# Redesigning a minibinder against HU-beta

The binder covers a surface of strands and neighbouring loops on HU-beta, a DNA-binding protein from Pseudomonadota. It is a 93-residue minibinder that lays two helices across this site.

Target sequence: MYCSGFTTHVAPENHMNITTERDFIVNKSELIEAIAQEADLSKASAAKALDGMISAVTNALKGGDTVTLVGFGTFYVGERAARAGRNPKTGEPLEIKAAKTPKFRAGKALKDAL

Starting binder: SYKKLSKKKRRALAKKAVKLMNVAEPYEEPKDEVQDRAVEINEVLANLGGEGKVDVDKIEKLLDEIEEIAKRHPKIAKELYNILDEMREILNQ

Computed backbone of the complex, before any changes:
Amino acid sequence: MYCSGFTTHVAPENHMNITTERDFIVNKSELIEAIAQEADLSKASAAKALDGMISAVTNALKGGDTVTLVGFGTFYVGERAARAGRNPKTGEPLEIKAAKTPKFRAGKALKDAL
Amino acid sequence: SYKKLSKKKRRALAKKAVKLMNVAEPYEEPKDEVQDRAVEINEVLANLGGEGKVDVDKIEKLLDEIEEIAKRHPKIAKELYNILDEMREILNQ
């Protein structure tokens, strides 16, 4: 029995697989259902686990850490340092401000699975 | 080739791998080459063997590969070399 990621695909002869006709958008509720099935959890417990994961990753990034999941990828904070620049039309100095953006970079295993 | 690295060293190395990613981010050609290897370093750091051991030889190989990439990209080479030297220093402490 194969379940390919977070899309609901019908595989033969198993009650864990449901045929649906919808846009292929996996929302939070559908992700919770997939987690519950994969981990043999109630939907309530799977929902709590997912919320916990989101909070833990958010807090780690806020604290200046990274989160690396082997076989998946790395959550990190992308940074651009403040620097001097020039207006390309006028030549006048301008400041390019520092910026922080949450980012995810897939590891080799995840990229190879596509 | 596995060596015990303290949590403090693993955390410091993981942060420097992200610095490598950030240095390469604005440059289309080296971006993927540097960032793929930096992520792989972080996966090696996260994939602990028994008793907190880490495959340090694989990390050193990845640092060498990033150094070879840096040689081909003079605009960021100095920044990459500085970070690579810091990471090697941590590994040798």
């Amino acid at each position: 029995m194969y379940c390919s990621g977070f899309t609901t695909h019908v595989a033969p002869e198993n009650h864990m697989n449901i045929t649906t006709e919808r846009d292929f958008i996996v929302n939070k509720s559908e992700l919770i259902e997939a987690i519950a099935q994969e981990a043999d959890l109630s939907k309530a417990s799977a929902a709590k686990a997912l919320d916990g994961m989101i909070s833990a990753v958010t807090n780690a990034l806020k604290g200046g850490d990274t989160v690396t999941l082997v076989g998946f990828g790395t959550f990190y904070v992308g940074e651009r340092a403040a620097r001097a620049g020039r207006n390309p039309k006028t030549g006048e100095p301008l400041e390019i401000k520092a910026a922080k953006t949450p980012k995810f970079r897939a590891g080799k295993a995840l990229k190879d699975a596509l | 080739s596995y060596k015990k690295l303290s949590k403090k060293k693993r955390r410091a190395l993981a942060k420097k791998a992200v610095k490598l990613m950030n240095v390469a981010e604005p440059y289309e050609e080296p971006k993927d080459e540097v960032q793929d290897r930096a992520v792989e370093i972080n996966e090696v750091l996260a994939n602990l063997g028994g008793e907190g051991k880490v495959d340090v030889d694989k990390i050193e190989k990845l640092l060498d590969e990033i150094e070879e990439i840096a040689k081909r990209h003079p605009k960021i080479a100095k920044e990459l070399y500085n970070i690579l030297d810091e990471m090697r220093e941590i590994l040798n402490q």

Every structure and binding outcome here is computed, not measured. Each step makes substitutions in the working design, the best binder so far.

## Step 1: Val18Met and Met21Leu

Do Val18Met and Met21Leu increase binding, decrease it or leave it unchanged?

Prediction: Modelled binding decreases. Met18 keeps valine's contacts with target Thr66 and Tyr76, while Leu21 retains target Tyr76 but loses Arg105. Leucine may lack methionine's reach, though either substitution could be responsible.

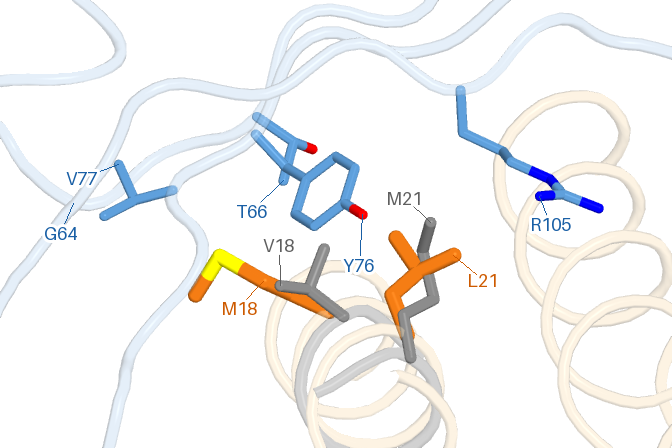
Val18Met and Met21Leu (old side chains gray, new orange) beside target Thr66, Tyr76 and Arg105 (blue). In every panel, a dashed line is a polar contact in that particular model; the text counts only contacts that most of the models share.

## Step 2: Arg11Asp and Glu43Lys

Does the variant with Arg11Asp and Glu43Lys at least match the working design?

Prediction: No, it is expected to fall far short. Binder Arg11 originally pairs with target Asp65, and binder Glu43 hydrogen-bonds to the target's Gly71 backbone. The variant cannot be placed reliably, and either charge reversal could be the cause.

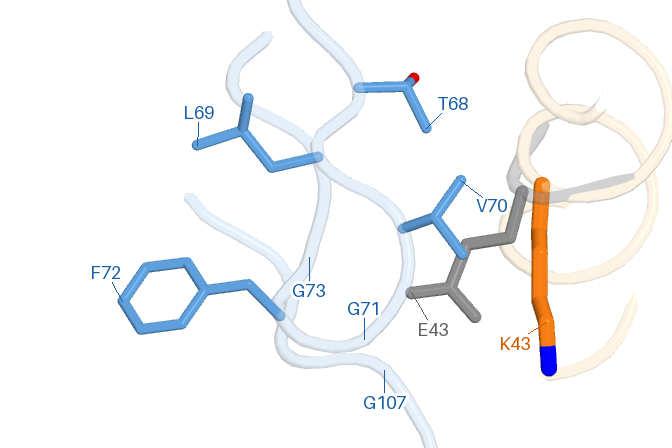
Glu43Lys with target Thr68, Val70 and Gly71.

## Step 3: Arg11Lys and Lys15Glu

Is it true that Arg11Lys and Lys15Glu leave binding unaffected?

Prediction: No, predicted binding drops. Lys11 preserves the salt bridge to target Asp65, but Glu15 puts a negative charge near that aspartate, which the old lysine only grazes. Repulsion is plausible, though neither substitution is tested alone.

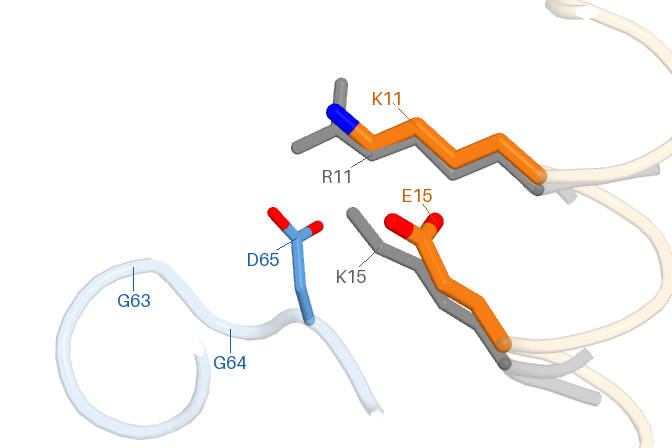
Arg11Lys and Lys15Glu with target Gly64 and Asp65.

## Step 4: Asn42Ile

Is binding increased, decreased or unchanged by Asn42Ile?

Prediction: Computed binding decreases. Isoleucine keeps the contact with target Thr68 and adds Thr74, but binder Val18 loses target Thr66, and binder Glu43 loses its hydrogen bond to target Gly71. Branching close to the backbone may shift how the helices sit.

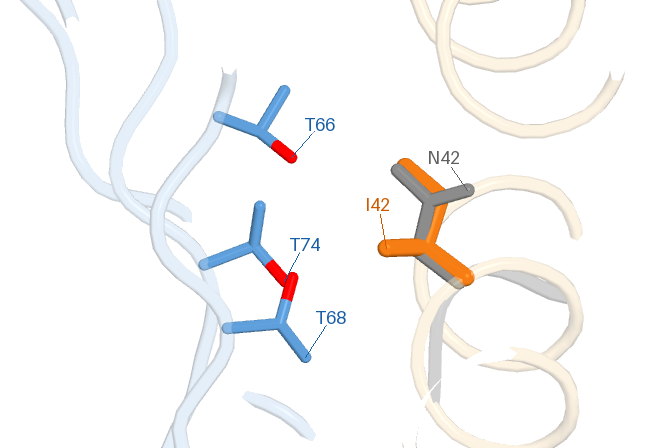
Asn42Ile with target Thr66, Thr68 and Thr74.

## Step 5: Gln35Tyr

I need a binder at least as good as the working design. Does Gln35Tyr clear that bar?

Prediction: No, it is predicted to fall short. Tyrosine still lies against target Arg105 but lacks glutamine's hydrogen bond to it, and binder Met21 loses contact with that arginine. The bulky ring may disturb the packing here.

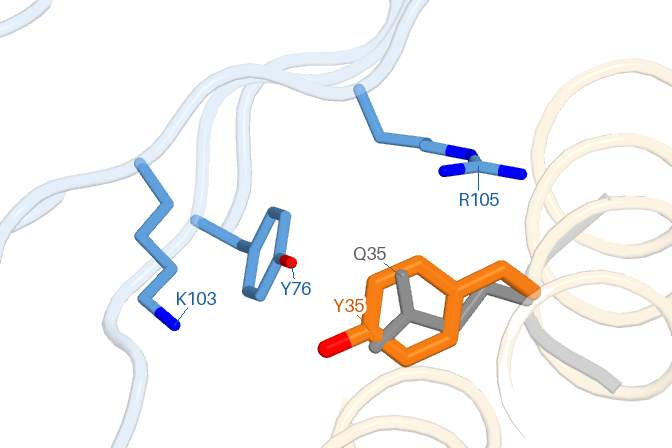
Gln35Tyr with target Tyr76, Lys103 and Arg105.

## Step 6: Glu25Arg

Would Glu25Arg leave binding unaffected?

Prediction: No, binding is expected to drop. A salt bridge with target Lys103 gives way to two neighbouring positive charges. Arginine's new hydrogen bond to the target's Glu79 backbone apparently cannot compensate.

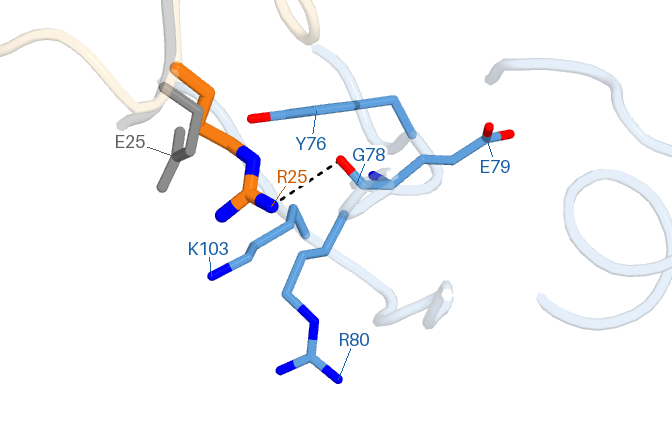
Glu25Arg with target Glu79 and Lys103.

## Step 7: Asp36Gln

Does Asp36Gln raise binding, lower it or leave it alone?

Prediction: It lowers modelled binding. Aspartate forms salt bridges with target Arg105 and Lys111, whereas neutral glutamine only brushes target Arg105 and Lys108. This basic patch seems to need a negative partner.

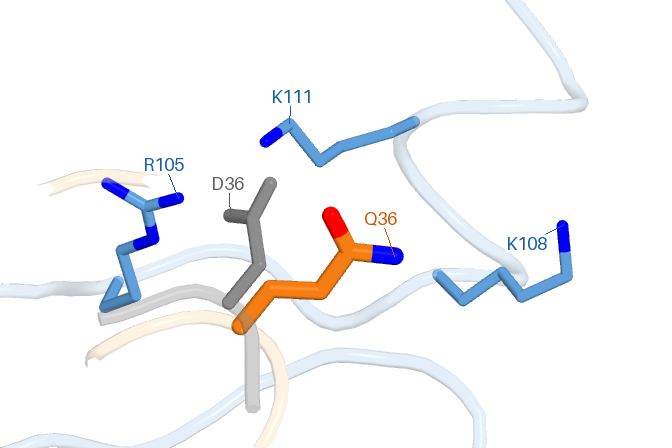
Asp36Gln with target Arg105, Lys108 and Lys111.

## Step 8: Asp36Arg

Is the Asp36Arg variant at least as good as the working design?

Prediction: No, its computed binding is weaker. The same salt bridges vanish, and a positive charge now sits near target Arg105, again suggesting that an acid belongs here. The starting binder remains the working design.

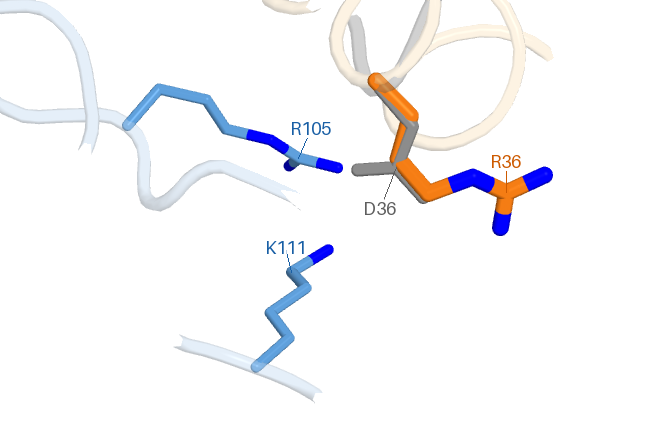
Asp36Arg with target Arg105 and Lys111.

## Step 9: Gln35Leu and Asn42Gln

Is it true that Gln35Leu and Asn42Gln make no difference to binding?

Prediction: No, predicted binding rises, and both enter the working design. Leu35 rests against target Arg105 without the former hydrogen bond. The longer Gln42 keeps target Thr68 and reaches Thr74, hydrogen-bonding to it.

Elsewhere, binder Glu25 gains a hydrogen bond to target Tyr76 and packing against Lys103, while binder Val39 meets target Thr74. The helices may be better seated, but neither substitution can take sole credit.

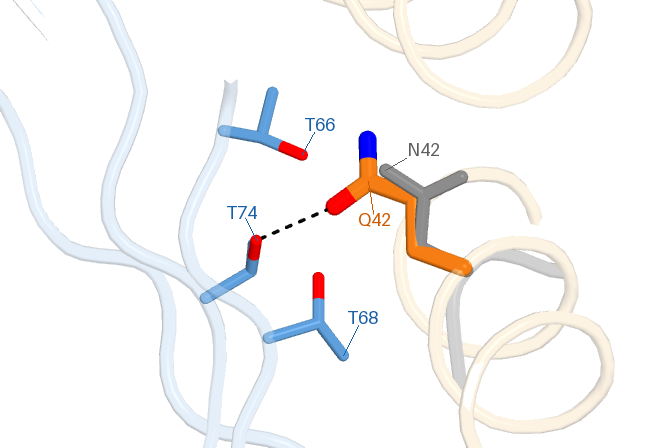
Asn42Gln with target Thr66, Thr68 and Thr74.

## Step 10: Asn22Glu and Glu25Met

With Asn22Glu and Glu25Met, does binding increase, decrease or hold steady?

Prediction: Modelled binding decreases sharply. No dependable bound arrangement emerges. The pair replaces Asn22, which hydrogen-bonds to the backbone of target Val77 and Glu79, and Glu25, which engages target Tyr76 and Lys103. Losing either polar anchor could explain the result.

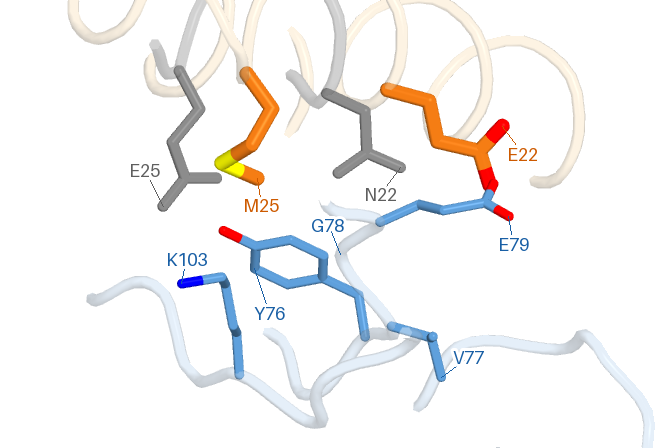
Asn22Glu and Glu25Met with target Tyr76, Val77, Glu79 and Lys103.

## Step 11: Ala14Thr

Does Ala14Thr meet the standard of the working design?

Prediction: Yes, it is predicted to surpass it and is carried forward. Alanine scarcely reaches target Thr66, while the larger threonine settles against it, probably filling a small gap. Binder Glu25 loses its packing against target Lys103 but keeps the salt bridge.

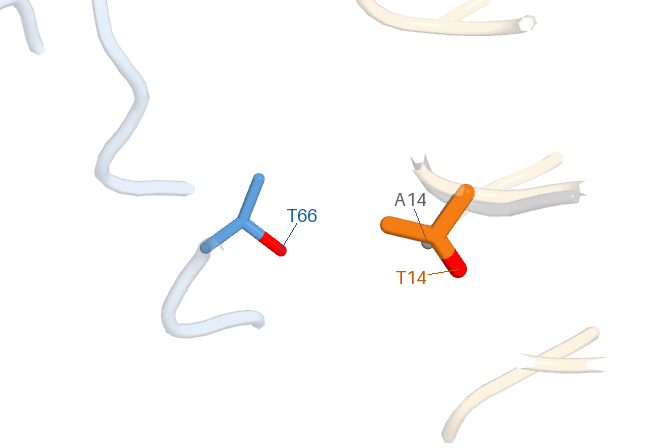
Ala14Thr with target Thr66.

## Step 12: Asn22Phe

Is binding unaffected by Asn22Phe?

Prediction: No, computed binding drops steeply. Phenylalanine still touches target Gly78 and Glu79, but its ring cannot make asparagine's hydrogen bonds to the target backbone. That loss likely outweighs the renewed packing of binder Glu25 against target Lys103.

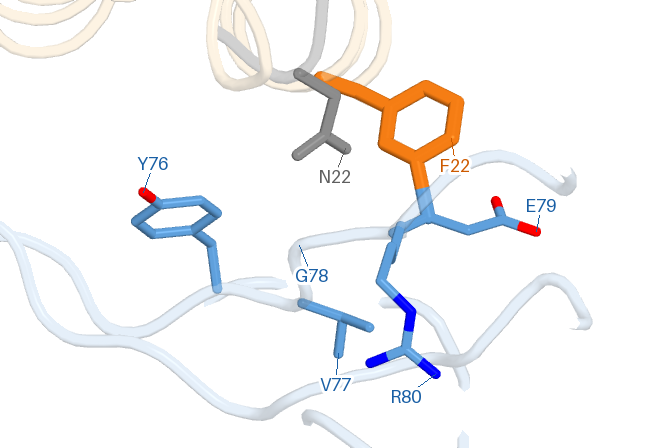
Asn22Phe with target Val77, Gly78 and Glu79.

## Step 13: Asn47Asp

Does Asn47Asp strengthen binding, weaken it or leave it unchanged?

Prediction: Modelled binding is essentially unchanged, so the working design keeps Asn47. Either residue in this binder loop touches target Val70, and binder Glu25 regains packing against target Lys103. Their similar shapes may matter more than charge here.

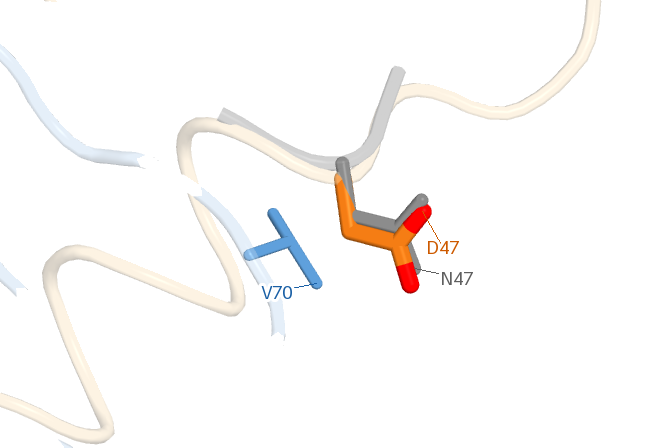
Asn47Asp with target Val70.

## Step 14: Met21Tyr

Does Met21Tyr clear the bar set by the working design?

Prediction: No, it is expected to miss by a wide margin. Flexible methionine fits against target Tyr76 and Arg105, whereas the tyrosine variant has no trustworthy placement. A rigid ring may be too large for that space.

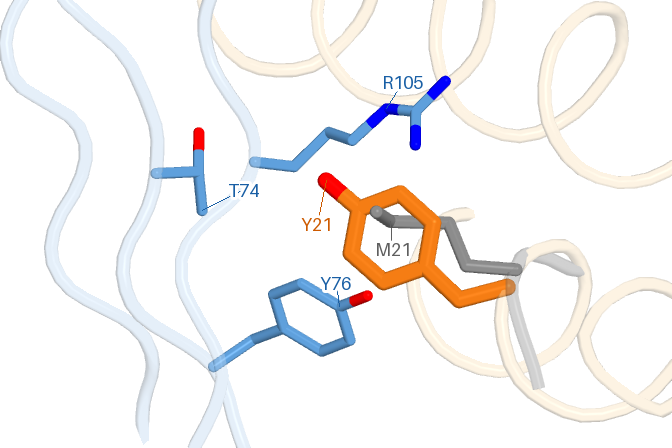
Met21Tyr with target Thr74, Tyr76 and Arg105.

## Step 15: Asn22Gln

Is it true that Asn22Gln leaves binding as it is?

Prediction: No, predicted binding drops. Glutamine keeps the backbone hydrogen bond to target Val77 but loses the one to Glu79 and the contact with Gly78, although binder Glu25 regains packing against target Lys103. The extra length probably misplaces the amide.

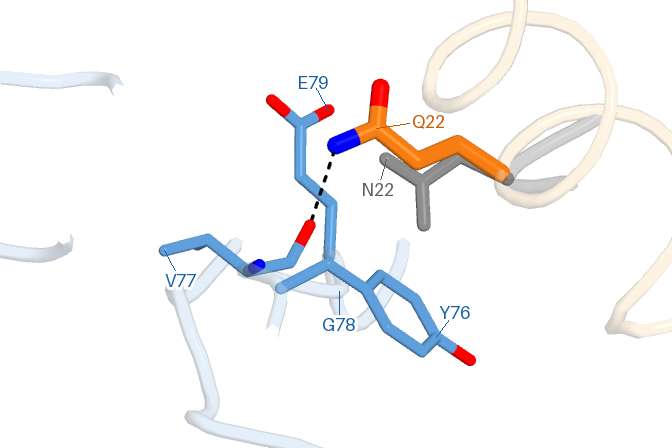
Asn22Gln with target Val77, Gly78 and Glu79.

## Step 16: Lys31Thr

Is binding higher, lower or unchanged with Lys31Thr?

Prediction: Computed binding is far lower. Lysine only skims target Arg105, yet the variant's position on the target becomes uncertain. The contacts do not explain this result.

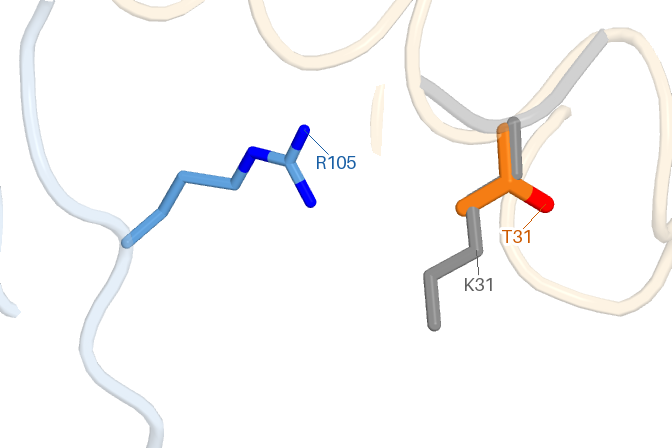
Lys31Thr with target Arg105.

## What does this target want from a binder?

The best design overall carries Ala14Thr, Gln35Leu and Asn42Gln. It is predicted to bind better than the start, with moderate confidence in its modelled interface.

Final binder: SYKKLSKKKRRALTKKAVKLMNVAEPYEEPKDEVLDRAVEIQEVLANLGGEGKVDVDKIEKLLDEIEEIAKRHPKIAKELYNILDEMREILNQ

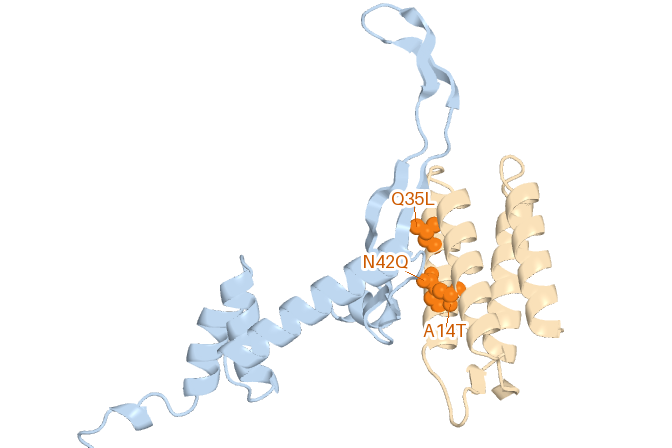
The final complex, with the target pale blue, the binder pale orange and the side chains changed by Ala14Thr, Gln35Leu and Asn42Gln as orange spheres.

On the binder's first helix, the predictions favor a short amide at position 22 for the target backbone and flexible methionine at 21 against target Tyr76 and Arg105. They also favor threonine at 14 against target Thr66 and an acid at 25 opposite target Lys103. A positive side chain at 11 pairs with target Asp65.

On the second helix, they favor an acid at 36 for target Arg105 and Lys111, and the combination of Leu35 against target Arg105 with Gln42 bonded to target Thr74. Binder Asp32, Val39, Glu43 and Ala46 also contribute contacts, though none is tested alone.

The predictions argue against aromatic rings at binder positions 21, 22 and 35, isoleucine at 42, threonine at 31, and any charge placed beside a like charge on the target.